Q: What are we starting from?

A: A nanobody against an HPt domain-containing protein from Spirosoma. All structures and binding outcomes here are computer predictions, not measurements.

Q: These are the sequences, each numbered consecutively, without antibody numbering.

Target: MTNVARELRVTGAGGGDPTERYQLLDIQFLTELYGDDKEYAACMLETFVDSVLPEFAVIHEQIQAQRWADVHPAIHKLRPTVLMVGLTHLEASLILLESLLFKQDQADRINAIWQDFYTTLQSQHPLLEAEWQRYLTTPNL

Nanobody: DVQLQASGGGSVQAGGSLRLSCVASQNISDMFIVGWYRQVPGSQRERVALIIFDKARAAGSVEGRFTISRDNAKNSIYLQMNNLKPEDSAVYYCRAIASGDYWGQGTQVTVSS

Structure prediction before any mutation:
Amino acid sequence: MTNVARELRVTGAGGGDPTERYQLLDIQFLTELYGDDKEYAACMLETFVDSVLPEFAVIHEQIQAQRWADVHPAIHKLRPTVLMVGLTHLEASLILLESLLFKQDQADRINAIWQDFYTTLQSQHPLLEAEWQRYLTTPNL
Amino acid sequence: DVQLQASGGGSVQAGGSLRLSCVASQNISDMFIVGWYRQVPGSQRERVALIIFDKARAAGSVEGRFTISRDNAKNSIYLQMNNLKPEDSAVYYCRAIASGDYWGQGTQVTVSS
């Protein structure tokens, strides 16, 4: 049952299922969070692009410079921001990074996980923009 | 883990006011997303109001009547409910999203005609 439910949720069961149109966004979470308020959702997506993404670029520079004391509070602050735009699949990486920043001698693991996260976020940007546009213009189920 | 304790519910006549409080067991300045939801038995939980960043938004059904706020110094989230109507009767739940997605136990609001 769990595997079938997951499979149907991720892959869709057939034509006409609006969830088939979304590869990256957690539409169930966005709908639960925003309801029908697409104007508020649009405001939050704009805030993410204008304010949050530049802070991830700052964290990138801080990690390259190994300024761990600056990195930890920044990761802690920004971790939930991926949820506000439906990127719930990325939260686990940020949770793991935060836990590693409490430990000594984790620089190689921190760098590897951060690079994968940051590269993924950058590479997925065009698809994310398309899915956000679709979400904002499509009525909820 | 974060524990959320909701309180302030009760019985009031239509047109009245109530203020709900939700106290968190930890510092809530890190709780990026906070809100209030409500549920009538047999129905799905309904969003009432949210704060994401510093931007508050009430659901259309309560816009102009309900106001969400937070006080990080008191680790508290509030819902001021004015001009209450019988259809506002429900169990109200606070929610906070930080290291996890946490819910309070709920507080009953009953509005009589």

How does the binder sit?

A: Mostly against helices. Its CDR2 covers target Tyr40, Met44 and Met84, while CDR1 reaches Leu33, His76 and Pro80. Binder Arg47 and Arg57 form salt bridges with target Asp37, and Arg95 with Glu32.

Q: Round one mutates binder Ile33 to Thr, Ile51 to Val and Phe53 to Met. Ile33 touches target Leu33, Ile51 grazes Tyr40, and Phe53 contacts Thr47, Val52, Thr81 and Met84. Worth it?

A: Probably not; predicted binding falls. The pose shifts, Thr33 moves to target Tyr40, and Met53 loses Thr81 and Met84. No single mutation can be blamed, and the start remains the incumbent, our best so far.

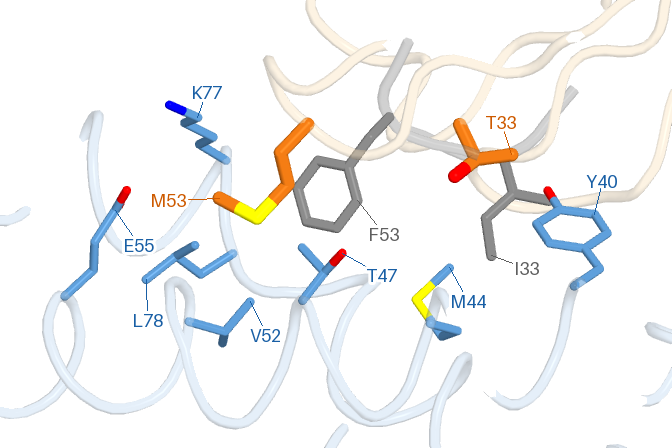
Phe53 to Met and Ile33 to Thr near target Tyr40, Thr47 and Val52, with old side chains gray, new ones orange and target residues blue. Throughout, dashed lines are the polar contacts of just the one model drawn; the text goes by what most predictions agree on, which may be fewer bonds.

Q: Is binding better or worse with Arg95 to Lys, at CDR3's salt bridge to target Glu32?

A: Worse, the model suggests. Lysine keeps the charge but loses the bridge, perhaps lacking arginine's reach and broad hydrogen-bonding tip.

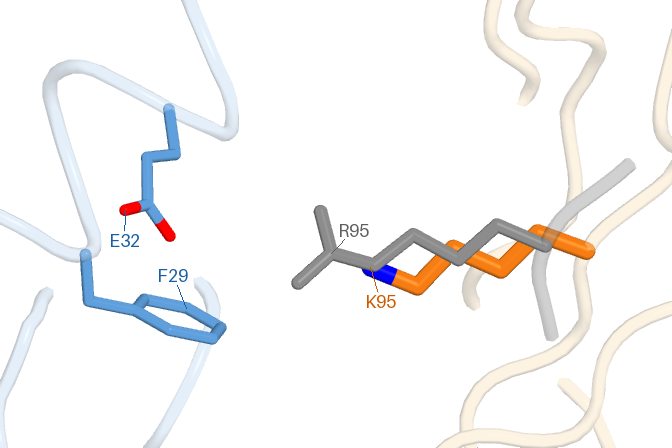
Arg95 to Lys beside target Phe29 and Glu32.

Q: Do Ser29 to Leu, Asp30 to Ser and Ala58 to Leu tighten the hold? Only Asp30 has a steady contact, hydrogen-bonding to target His76.

A: Seemingly not; the predicted grip loosens greatly. The binder sits differently, Ser30 only brushes target Lys77, and neither leucine finds a partner. Losing the His76 bond may contribute.

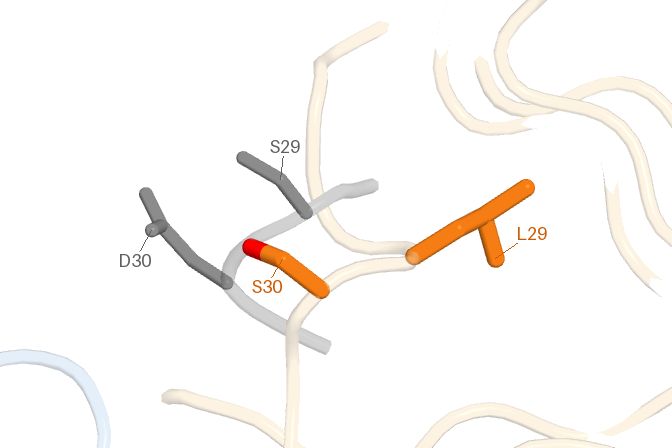
Asp30 to Ser and Ser29 to Leu, with the old binder overlaid on the new pose.

Q: What about Asp30 to Ser with Phe32 to Pro and Ala98 to Ser? Phe32 rests on target Pro80, Thr81 and Met84; Ala98 skims Arg79 and Glu91.

A: Binding is predicted to drop. Ser30 lets go of target His76, Pro32 keeps only Pro80, and Ser98 adds little. Either loss could matter.

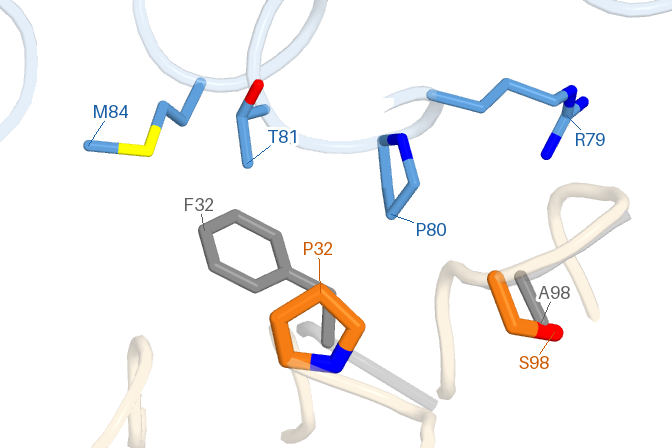
Phe32 to Pro and Ala98 to Ser near target Arg79, Pro80, Thr81 and Met84.

Q: Lys55 in CDR2 lies against target Cys43 and Met44, its backbone bonded to Tyr40. Better or worse with Lys55 to Val?

A: Most likely neither, by prediction, so the incumbent stays. Valine keeps the backbone bond and contacts target Tyr40 and Met44, suggesting the charge is dispensable.

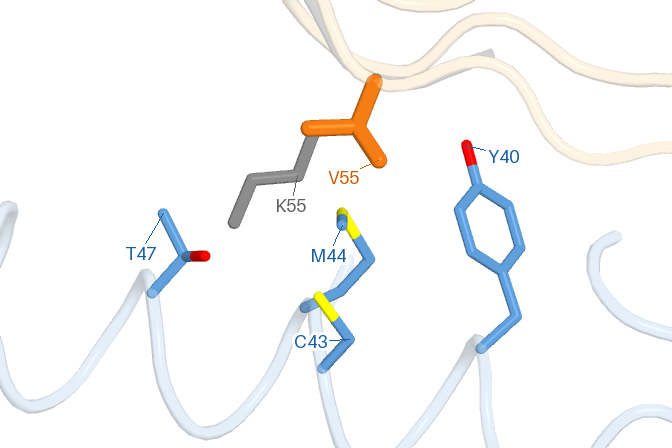
Lys55 to Val beside target Tyr40, Cys43 and Met44.

Q: Does Phe32 to Val alone, over target Pro80, Thr81 and Met84, hold more tightly?

A: Yes, in the model, and it becomes the incumbent. Val32 keeps target Pro80 and Thr81, binder Ile33 reaches Met84, and Ser99 gains a backbone bond to Arg79. A compact branched side chain may let its neighbors settle closer.

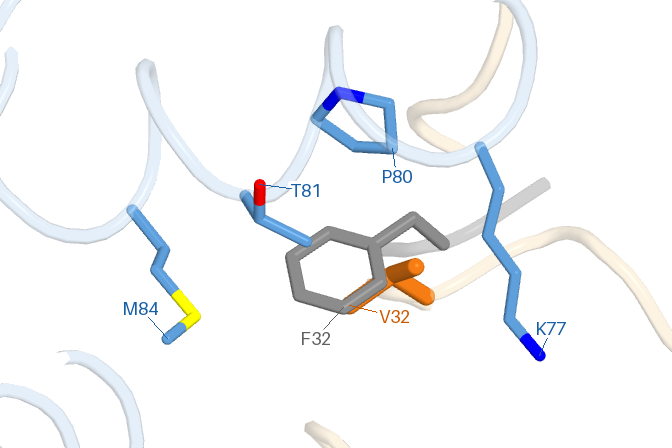
Phe32 to Val near target Pro80, Thr81 and Met84.

Q: Binder Ile52 nestles against target Tyr34, Tyr40 and Met44, with a backbone bond to Tyr40. Is Ile52 to Arg worthwhile?

A: No; predicted binding falls sharply, and no reliable pose emerges. This hydrophobic patch probably cannot accommodate a long, charged side chain.

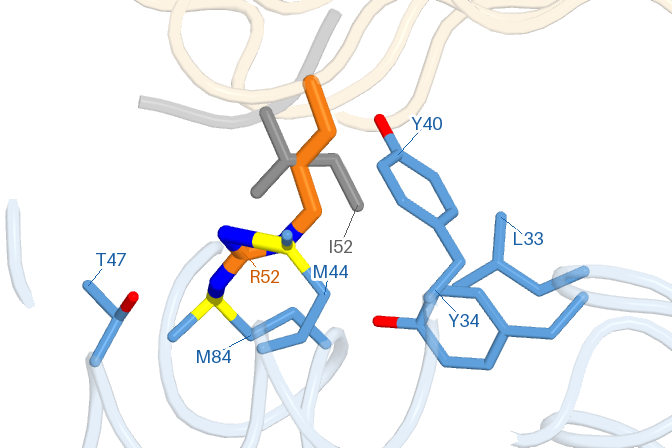
Ile52 to Arg amid target Tyr34, Tyr40, Met44 and Met84.

Q: Which way does Ala56 to Pro go, at a CDR2 position without steady contact?

A: Neither way, as modelled. Proline makes no contact either, and the loop apparently tolerates its rigidity. The incumbent stands.

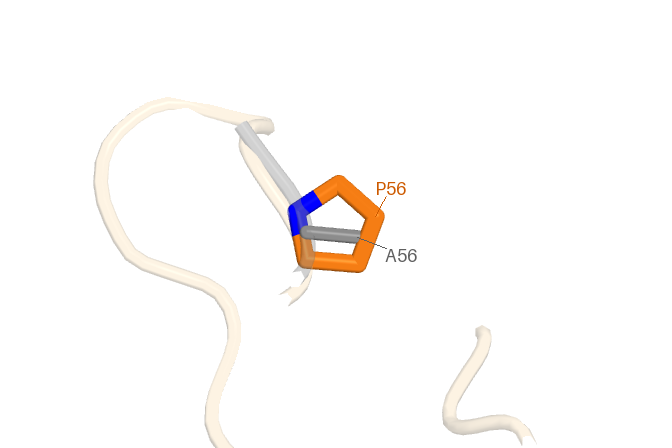
Ala56 to Pro, with no target residue nearby.

Q: Met31 in CDR1 also lacks a steady partner. Does Met31 to Ala strengthen the grip?

A: The predicted grip stays similar, so it is not kept. Alanine stays clear too, suggesting this side chain matters little.

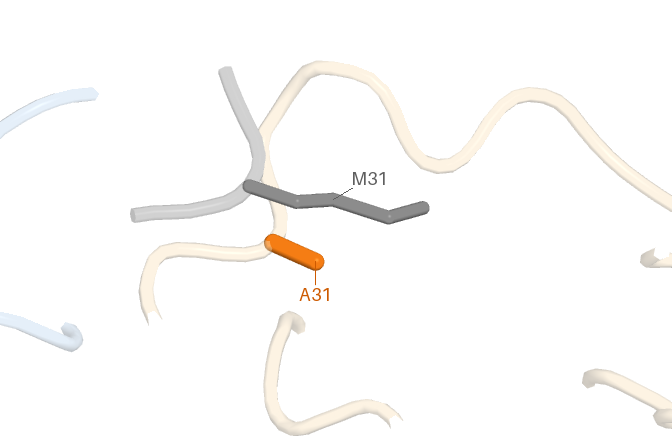
Met31 to Ala, with no target residue nearby.

Q: Is Leu50 to Trp worth making, where CDR2 meets target Leu33 and Tyr40?

A: Probably not; weaker binding is expected. Tryptophan retains only Tyr40, the pose shifts, and binder Arg47 loses its hydrogen bond to target Tyr34's backbone. The large ring probably crowds the site.

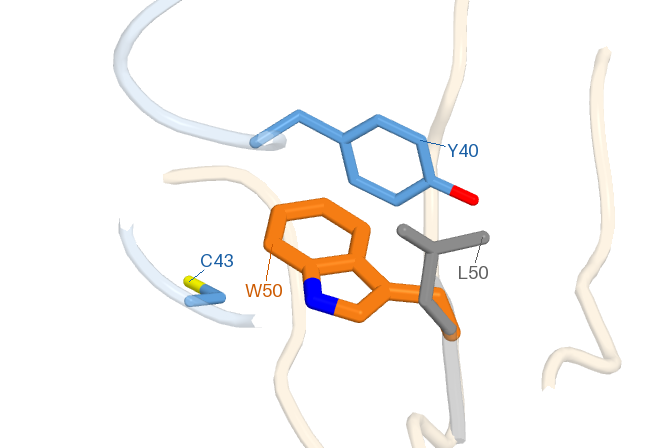
Leu50 to Trp near target Tyr40 and Cys43, with the old binder overlaid on the new pose.

Q: Ser99 in CDR3 bonds through its backbone to target Arg79. Better or worse with Ser99 to Gln?

A: Neither, by prediction, leaving the incumbent unchanged. Glutamine keeps that bond and adds one to target His76, which may merely replace bonds to water.

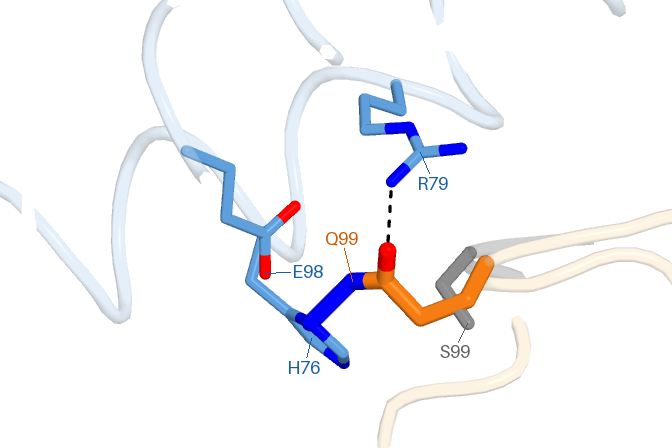
Ser99 to Gln near target His76 and Arg79.

Q: Phe53 now contacts target Thr47, Thr81 and Met84. Does Phe53 to Val hold tighter?

A: Seemingly not; the computed grip loosens. Valine touches only Met84, probably being too short to span the site.

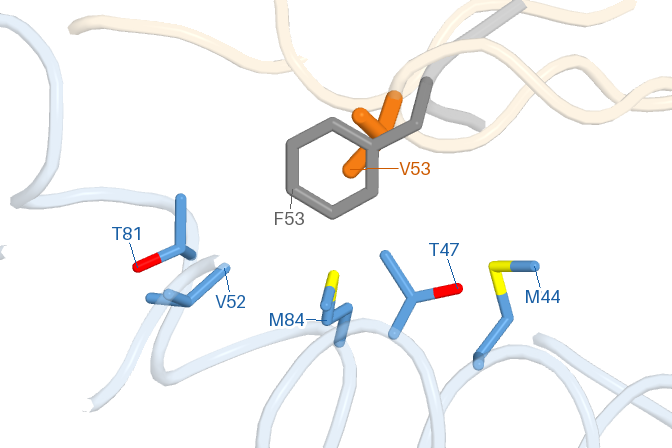
Phe53 to Val near target Thr47, Thr81 and Met84.

Q: What about Phe53 to Tyr, Asp54 to Gly and Lys55 to Ile? Phe53 has those same contacts, Asp54 none that last, and Lys55 touches target Tyr40, Cys43 and Met44.

A: A gain is predicted, and all three enter the incumbent. Tyr53 extends to target Ser51 and Val52 and hydrogen-bonds to Glu55. Ile55 adds target Thr47, while Gly54 touches nothing. The hydroxyl and broader packing are plausible causes, but no mutation is isolated.

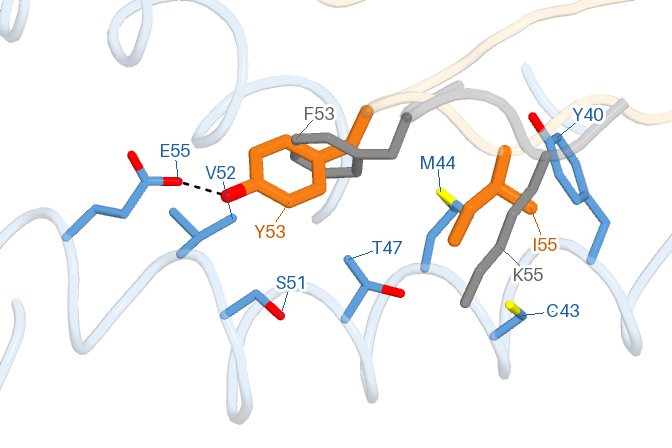
Phe53 to Tyr and Lys55 to Ile near target Met44, Thr47, Ser51 and Glu55.

Q: Ile52 now contacts target Leu33, Tyr34, Tyr40, Met44 and Met84. Better or worse with Ile52 to Lys?

A: Far worse, the model says, with no dependable pose. As with arginine, burying a charge here is probably too costly.

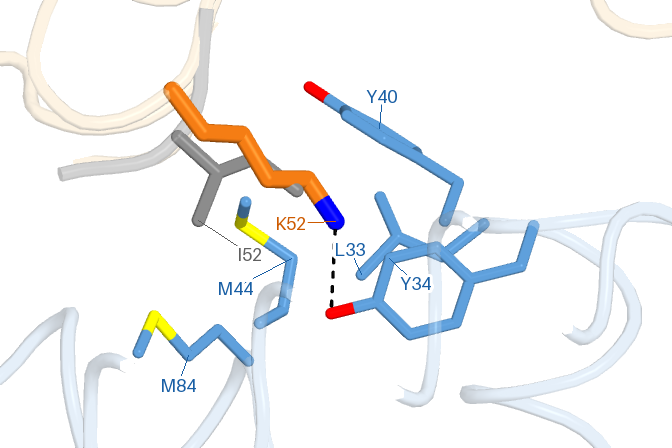
Ile52 to Lys amid target Leu33, Tyr34, Tyr40, Met44 and Met84.

Q: Does Ile51 to Asp, at a residue just grazing target Tyr40, tighten the hold?

A: Seemingly yes; predicted binding improves, making this the incumbent. Aspartate also only grazes Tyr40, so contacts do not explain the gain.

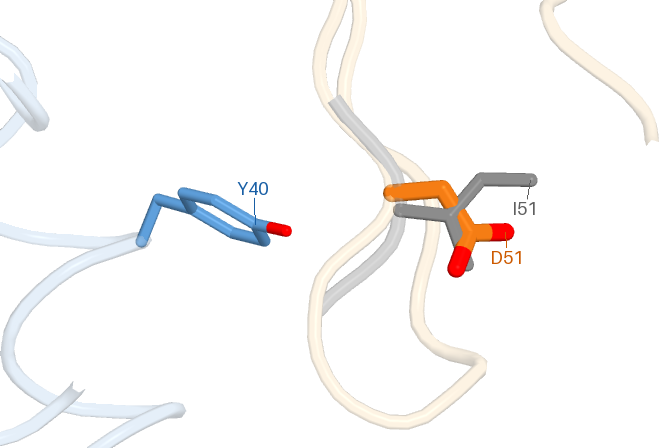
Ile51 to Asp near target Tyr40.

Q: Are Ile33 to Val, Ile52 to Ala and Tyr53 to Pro worthwhile? Ile33 touches target Leu33, Ile52 fills the patch around Tyr40, and Tyr53 stretches from Glu55 to Met84.

A: No; a large fall is predicted. Val33 switches to target Met84, Ala52 keeps only Met44 and the backbone bond to Tyr40, and Pro53 loses contact. Stripping the central packing probably hurts, though the mutations' shares are unknown.

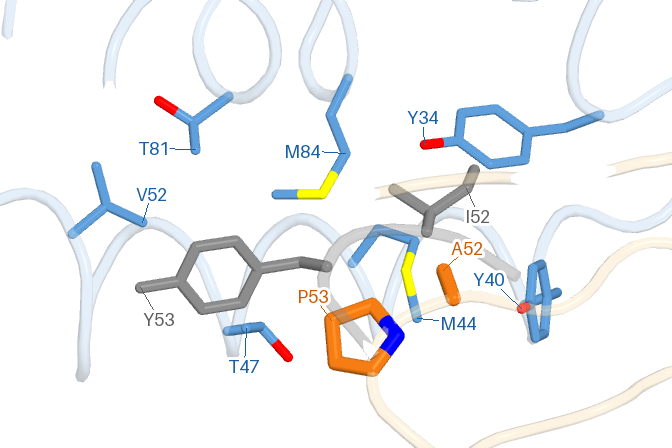
Ile52 to Ala and Tyr53 to Pro near target Tyr40, Met44, Thr47 and Met84.

Q: Which design is best overall?

A: The one carrying Phe32 to Val, Ile51 to Asp, Phe53 to Tyr, Asp54 to Gly and Lys55 to Ile. It is predicted to bind far better than the start, with a confidently modelled interface.

Final design: DVQLQASGGGSVQAGGSLRLSCVASQNISDMVIVGWYRQVPGSQRERVALDIYGIARAAGSVEGRFTISRDNAKNSIYLQMNNLKPEDSAVYYCRAIASGDYWGQGTQVTVSS

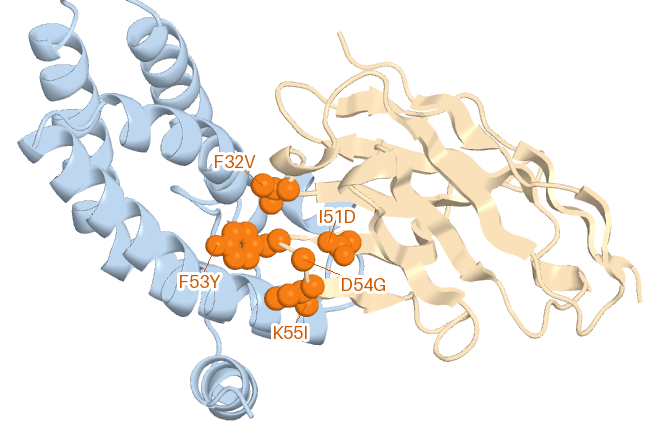
The final complex, target pale blue and binder pale orange, with mutated side chains as orange spheres.

Q: What does this target want from a binder?

A: The predictions favor a hydrophobic CDR2 center: Leu50 and Ile52 against target Leu33 and Tyr40, and an aromatic at binder position 53, with tyrosine reaching target Glu55. Binder position 55 accepts nonpolar side chains, position 32 prefers valine to phenylalanine, and Asp51 helps for unclear reasons.

Around that center, they favor keeping binder Arg95 paired with target Glu32 and, less certainly, Asp30 with His76. Binder Arg57 also bridges to target Asp37 and Glu39, though it is untested. On the binder, they disfavor positive charge at 52, tryptophan's bulk at 50, small side chains at 53 and lysine at 95.